Substitutions in a nanobody against a ChaB family protein

Our target is a ChaB family protein from Cyanobacteriota.

Target sequence: MAPEQQQEQNLPQEAQQLPESAQKIFQAAMRSAQSDGLSQEGAMNVAWTTVKHDYIQGSDGKWQRKPEDEHRYKSTVVSGN

Starting nanobody: QVQLVESGGGSVQAGGSLRLSCAASGVTDSTLSLGWFRQAPGKQREFVAAISLIDGGTYYADSVKGRFTITRDNAKNTMYLQMDSLKPEDTAVYYCNAFVRRGELYFPTYWGQGTQVTVSS

Every structure and effect here is computed rather than measured, and comes from comparing predicted interfaces.

We begin with D55N and R101E, numbering sequentially along each chain. The nanobody's D55, in CDR2, forms a salt bridge with target K52, while R101, in CDR3, forms one with target D54 and rests against T50 and Y73. This candidate is predicted to bind worse than the starting design, which remains our template, the best design so far. No reliable pose emerges. Losing the charge pairing probably hurts, but we cannot divide the blame between the substitutions.

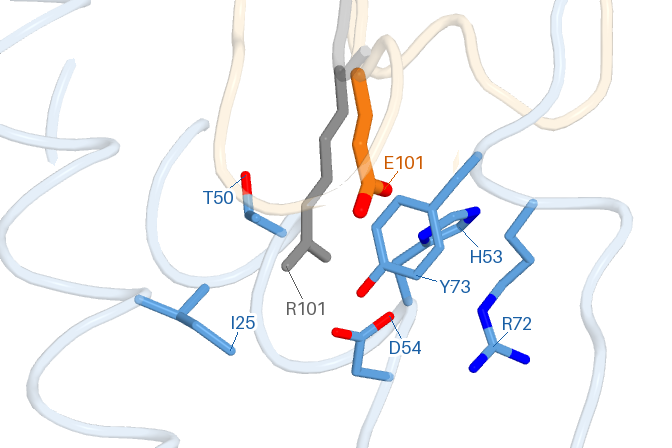
R101E on the earlier pose near target T50, D54 and Y73, with the old side chain gray, the new one orange and target residues blue. Each close-up shows one of several predicted models, with close polar atoms joined by dashes; some don't hold up in repeat predictions, and the text doesn't count them.

Next come D29F and T109V. In CDR1, D29 hydrogen-bonds through its backbone to target H53; in CDR3, T109 touches and hydrogen-bonds to target D36. Predicted affinity is lower, and the pose is uncertain. Valine lacks the hydroxyl that suits an aspartate partner, though the bulky phenylalanine could equally be responsible.

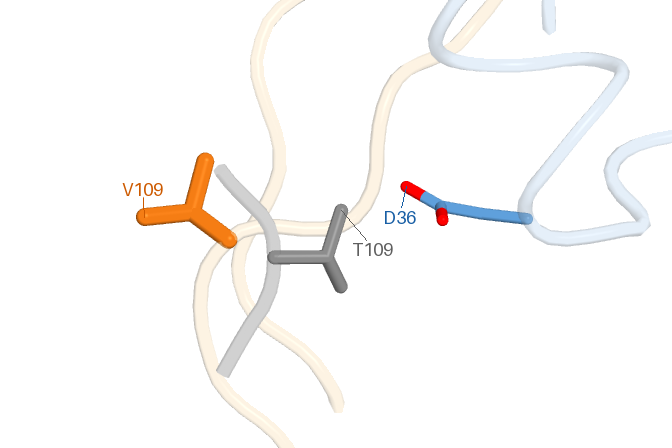
T109V on the earlier pose, beside target D36.

Now take S30R with Y59F. S30, in CDR1, hydrogen-bonds to the backbone of target R72, and Y59, in CDR2, lies against target N45 and hydrogen-bonds to it. Predicted binding is about the same, so the template stays. R30 now leans on target Y73, which the nanobody's R101 lets go, and F59 still touches N45. Framework R45 gains a hydrogen bond to the backbone of target D36, so gains and losses may cancel.

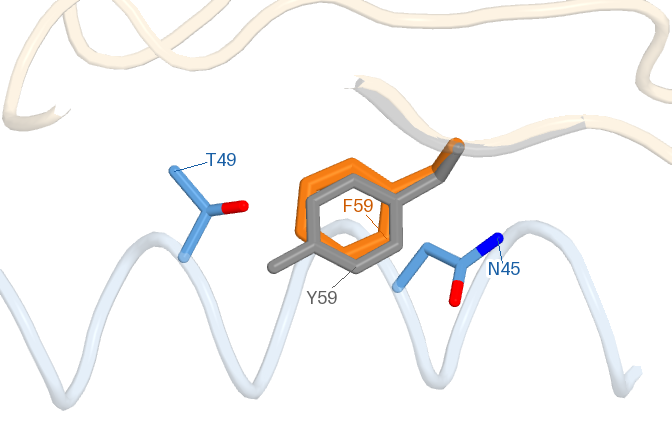
Y59F near target N45 and T49, with the old nanobody laid onto the new pose.

The next candidate combines L32Y and F107E. L32, in CDR1, sits against target T50 and H53. F107, in CDR3, covers target A28, A29, S32 and T50, with a backbone hydrogen bond to S32. The pair is computed to be unfavorable and gives no trustworthy pose. A charge on that alanine-rich helix face looks costly, but tyrosine might also crowd its site.

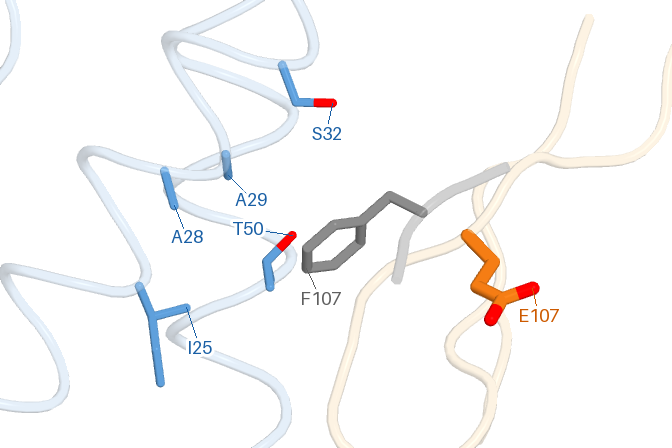
F107E with target A28, A29, S32 and T50.

What about E104L alone? This CDR3 glutamate rests on target I25. Predicted affinity is essentially unchanged, and we keep the template. Leucine would seem a natural neighbor for isoleucine, but the model cannot place this candidate with confidence, so even the tie is doubtful.

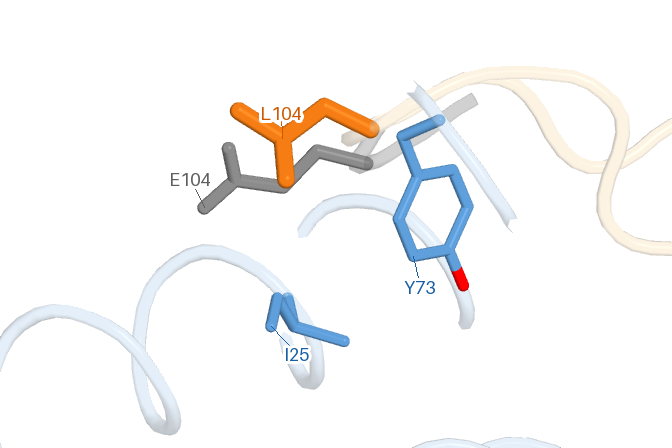
E104L near target I25 and Y73.

We turn to F99W in CDR3, where the phenylalanine touches target S32, A33 and V46. The substitution is predicted to boost binding, and this becomes the template. W99 contacts A29 and V46. Elsewhere, the nanobody's S52 meets target T49, its F107 loses packing against target S32, and its D62 approaches the like-charged target E41. The larger ring probably fills the space among these small helix residues more fully.

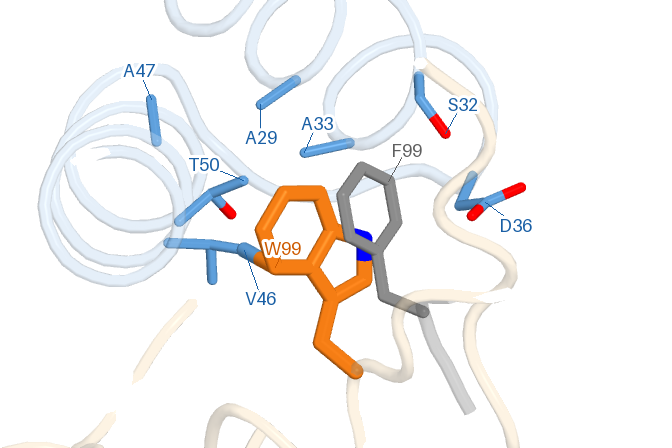
F99W among target A29, S32, A33, V46 and T50.

With W99 in place, we try D55Y, replacing the aspartate that pairs with target K52. This is predicted to destabilize the complex. There is no dependable pose to inspect, but an uncharged ring cannot make that salt bridge, which may explain the loss.

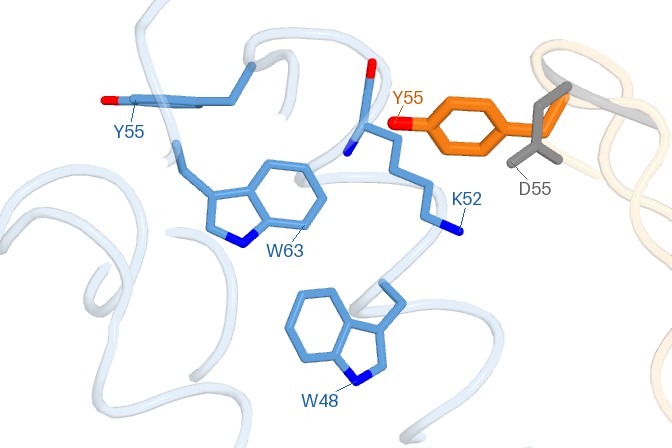
D55Y on the earlier pose, near target W48, K52 and W63.

D55K puts a positive charge in place of the same partner of target K52. Predicted affinity is lower, again without a settled pose. Lysine facing lysine would plausibly turn attraction into repulsion.

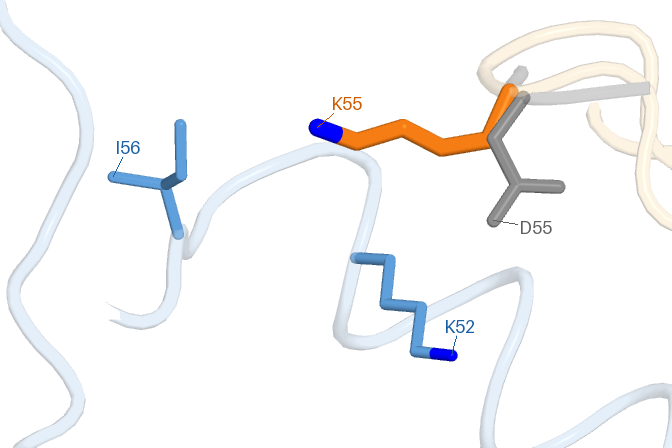
D55K with target K52 and I56.

Now we replace two leucines, with L32T and L105I. L32 touches target T50 and H53, and L105, in CDR3, lies on target I25 and A28. The candidate is predicted to bind worse, and its placement is unresolved. Both new side chains branch close to the backbone and may fit less well, though neither is tested alone.

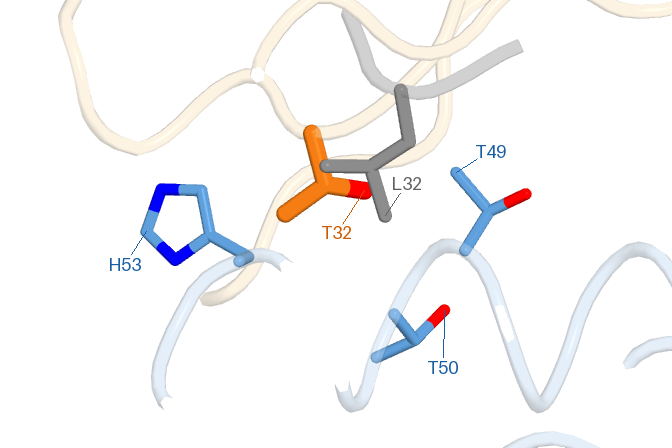
L32T beside target T49, T50 and H53.

Consider R101K. In the current template, the arginine hydrogen-bonds to target H53 and forms a salt bridge with D54. Predicted affinity is much higher, and we carry the lysine forward. It keeps the D54 bridge, although it sits near the positive target R65, and the nanobody's D62 is no longer close to target E41. Relief of that repulsion may help, but the contacts hardly explain so large a gain.

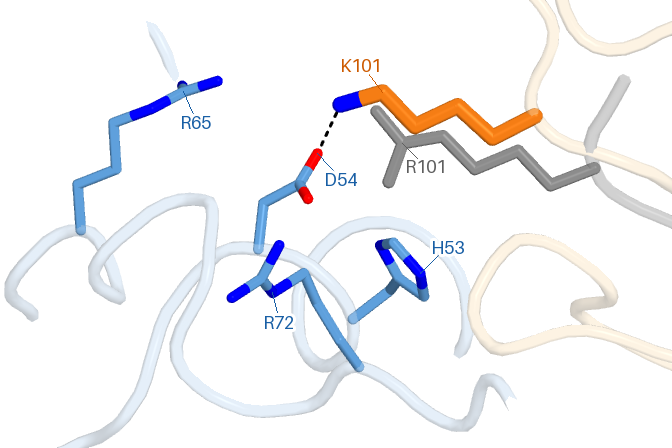
R101K with target H53, D54, R65 and R72.

On this template we try D55N by itself, swapping the acid that pairs with target K52 for its neutral amide. It is predicted to diminish binding sharply, and no convincing pose is found. Asparagine is nearly the same shape as aspartate, so the negative charge seems to be what matters, consistent with the tyrosine and lysine results.

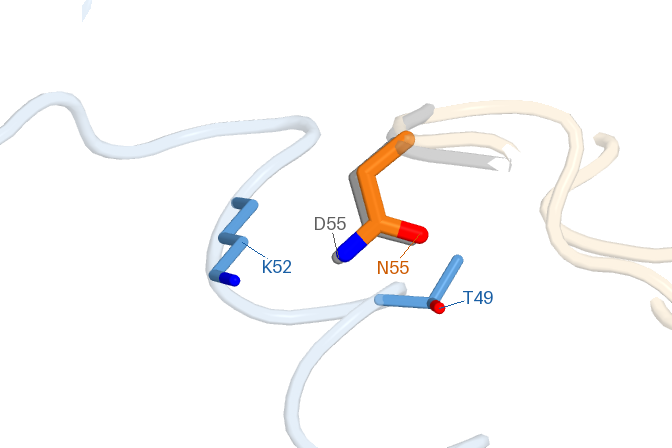
D55N on the earlier pose, near target T49 and K52.

Next, K101R comes together with P108K. K101 bridges to target D54 near R65, while P108, in CDR3, has no steady contact with the target. The pair is predicted to stabilize the complex and gives us a new template. The pose shifts. R101 keeps the D54 bridge, hydrogen-bonds to H53 and rests on T50 and Y73, whereas K108 only grazes target D36. Framework F37 gains target G42, and F47 gains S39 and E41, while the nanobody's D29, S52 and I54 each give up contact with part of the target. This candidate differs from the earlier F99W template only by P108K, so removing the proline may let the loop settle differently.

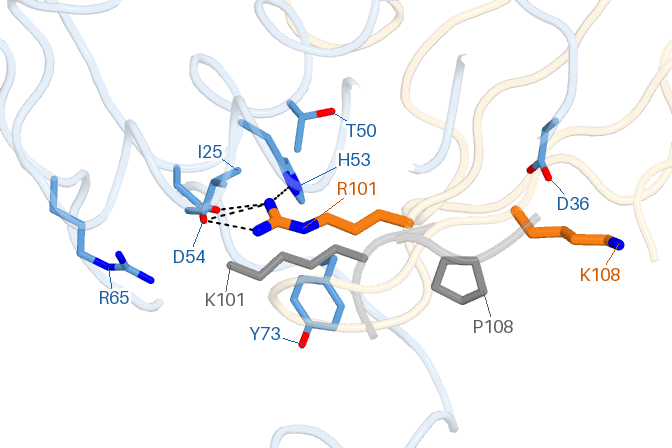
K101R and P108K with target D36, T50, H53, D54 and Y73.

From here we try F107W, enlarging the ring that covers target A28, A29, S32 and T50. The candidate is predicted to bind far worse. Tryptophan reaches target I25 but leaves S32; the nanobody's R101 comes off target T50, and its E104 loses a salt bridge with target R65. The extra bulk probably disturbs the neighboring CDR3 contacts.

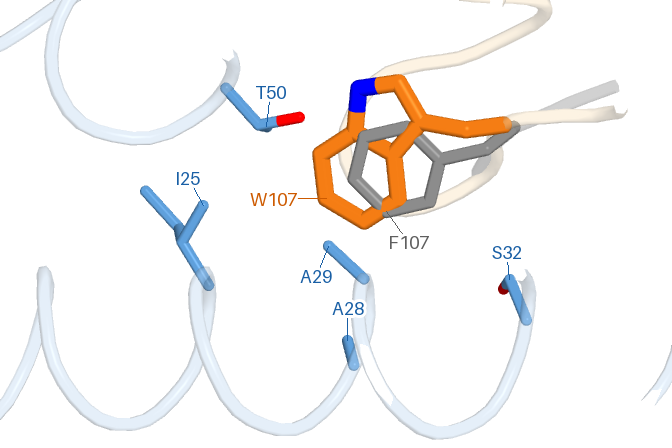
F107W against target I25, A28, A29, S32 and T50.

Back in CDR2, I54T changes a residue that now leans on target H53. The computed effect is roughly neutral, and isoleucine stays. Threonine touches H53 too, although the nanobody's R101 loses its hydrogen bond to that histidine. This contact apparently tolerates a smaller, more polar side chain.

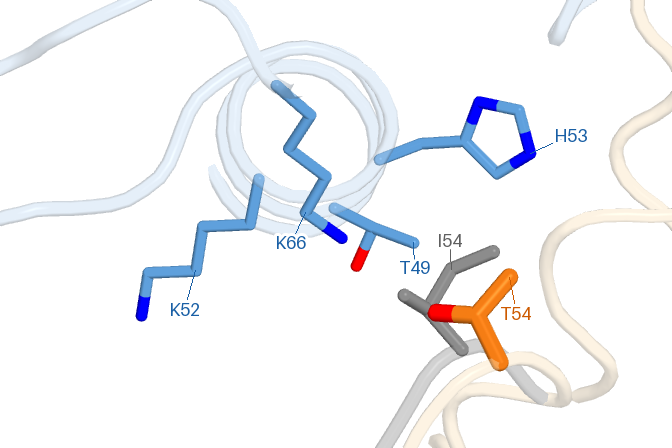
I54T near target T49, K52 and H53.

Then there is W99V. In the shifted pose, the tryptophan spans target A29, S32, A33 and V46 and hydrogen-bonds to T50. The substitution is computed to be strongly unfavorable. Valine reaches only V46, and the nanobody's R101 loses its bond to target H53, though F107 regains a backbone bond to target S32. From valine to phenylalanine to tryptophan, this site seems to reward size.

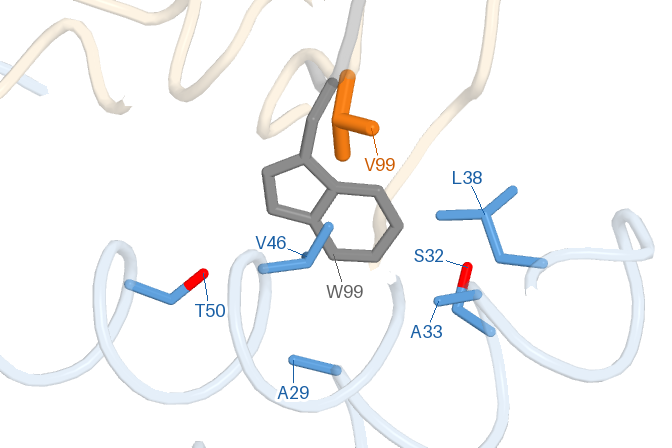
W99V with target A29, S32, A33, V46 and T50.

S52Q lengthens a CDR2 serine that just brushes target T49. Predicted affinity is lower, so the serine stays. Glutamine does lie against T49 and hydrogen-bond to it, but the nanobody's Y59 comes away from target N45, and R101 loses its bond to target H53. The new contact seems to cost more than it brings.

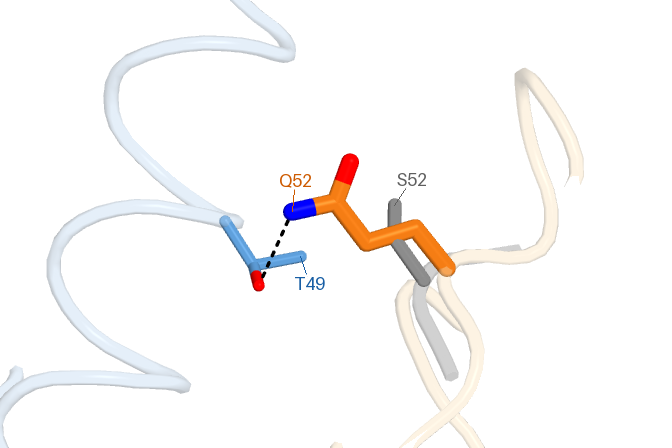
S52Q beside target T49.

The best design overall is therefore the template from K101R and P108K, whose net differences from the start are F99W and P108K. It has a confidently modelled interface and is predicted to bind far better than the starting nanobody.

Final sequence: QVQLVESGGGSVQAGGSLRLSCAASGVTDSTLSLGWFRQAPGKQREFVAAISLIDGGTYYADSVKGRFTITRDNAKNTMYLQMDSLKPEDTAVYYCNAWVRRGELYFKTYWGQGTQVTVSS

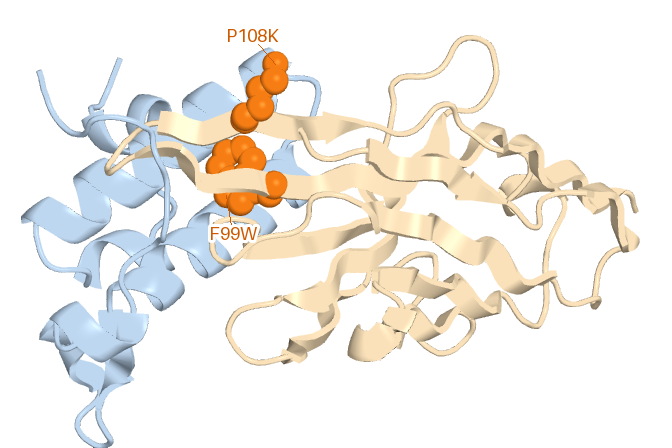
The whole final complex, with the target pale blue, the nanobody pale orange and the side chains that differ from the start as orange spheres.

So what does this target want? The predictions favor a hydrophobic CDR3 on its helices: tryptophan at 99 over target A29, S32, A33 and V46, phenylalanine at 107 beside it, and leucine at 105 on target I25 and A28. They favor a positive residue at 101 facing target D54, and lysine over proline at 108. They also favor aspartate at 55, although its bridge to target K52 is not among the final pose's contacts.

Around that core, the modelled nanobody sets L32 against target T50 and H53, T109 and framework W111 against target D36 and L38, and framework F37 and F47 along the stretch from target L38 to G42. None of these is tested alone, and position 54 appears tolerant. The predictions argue against shrinking 99, enlarging 107, lengthening 52 or removing the negative charge at 55.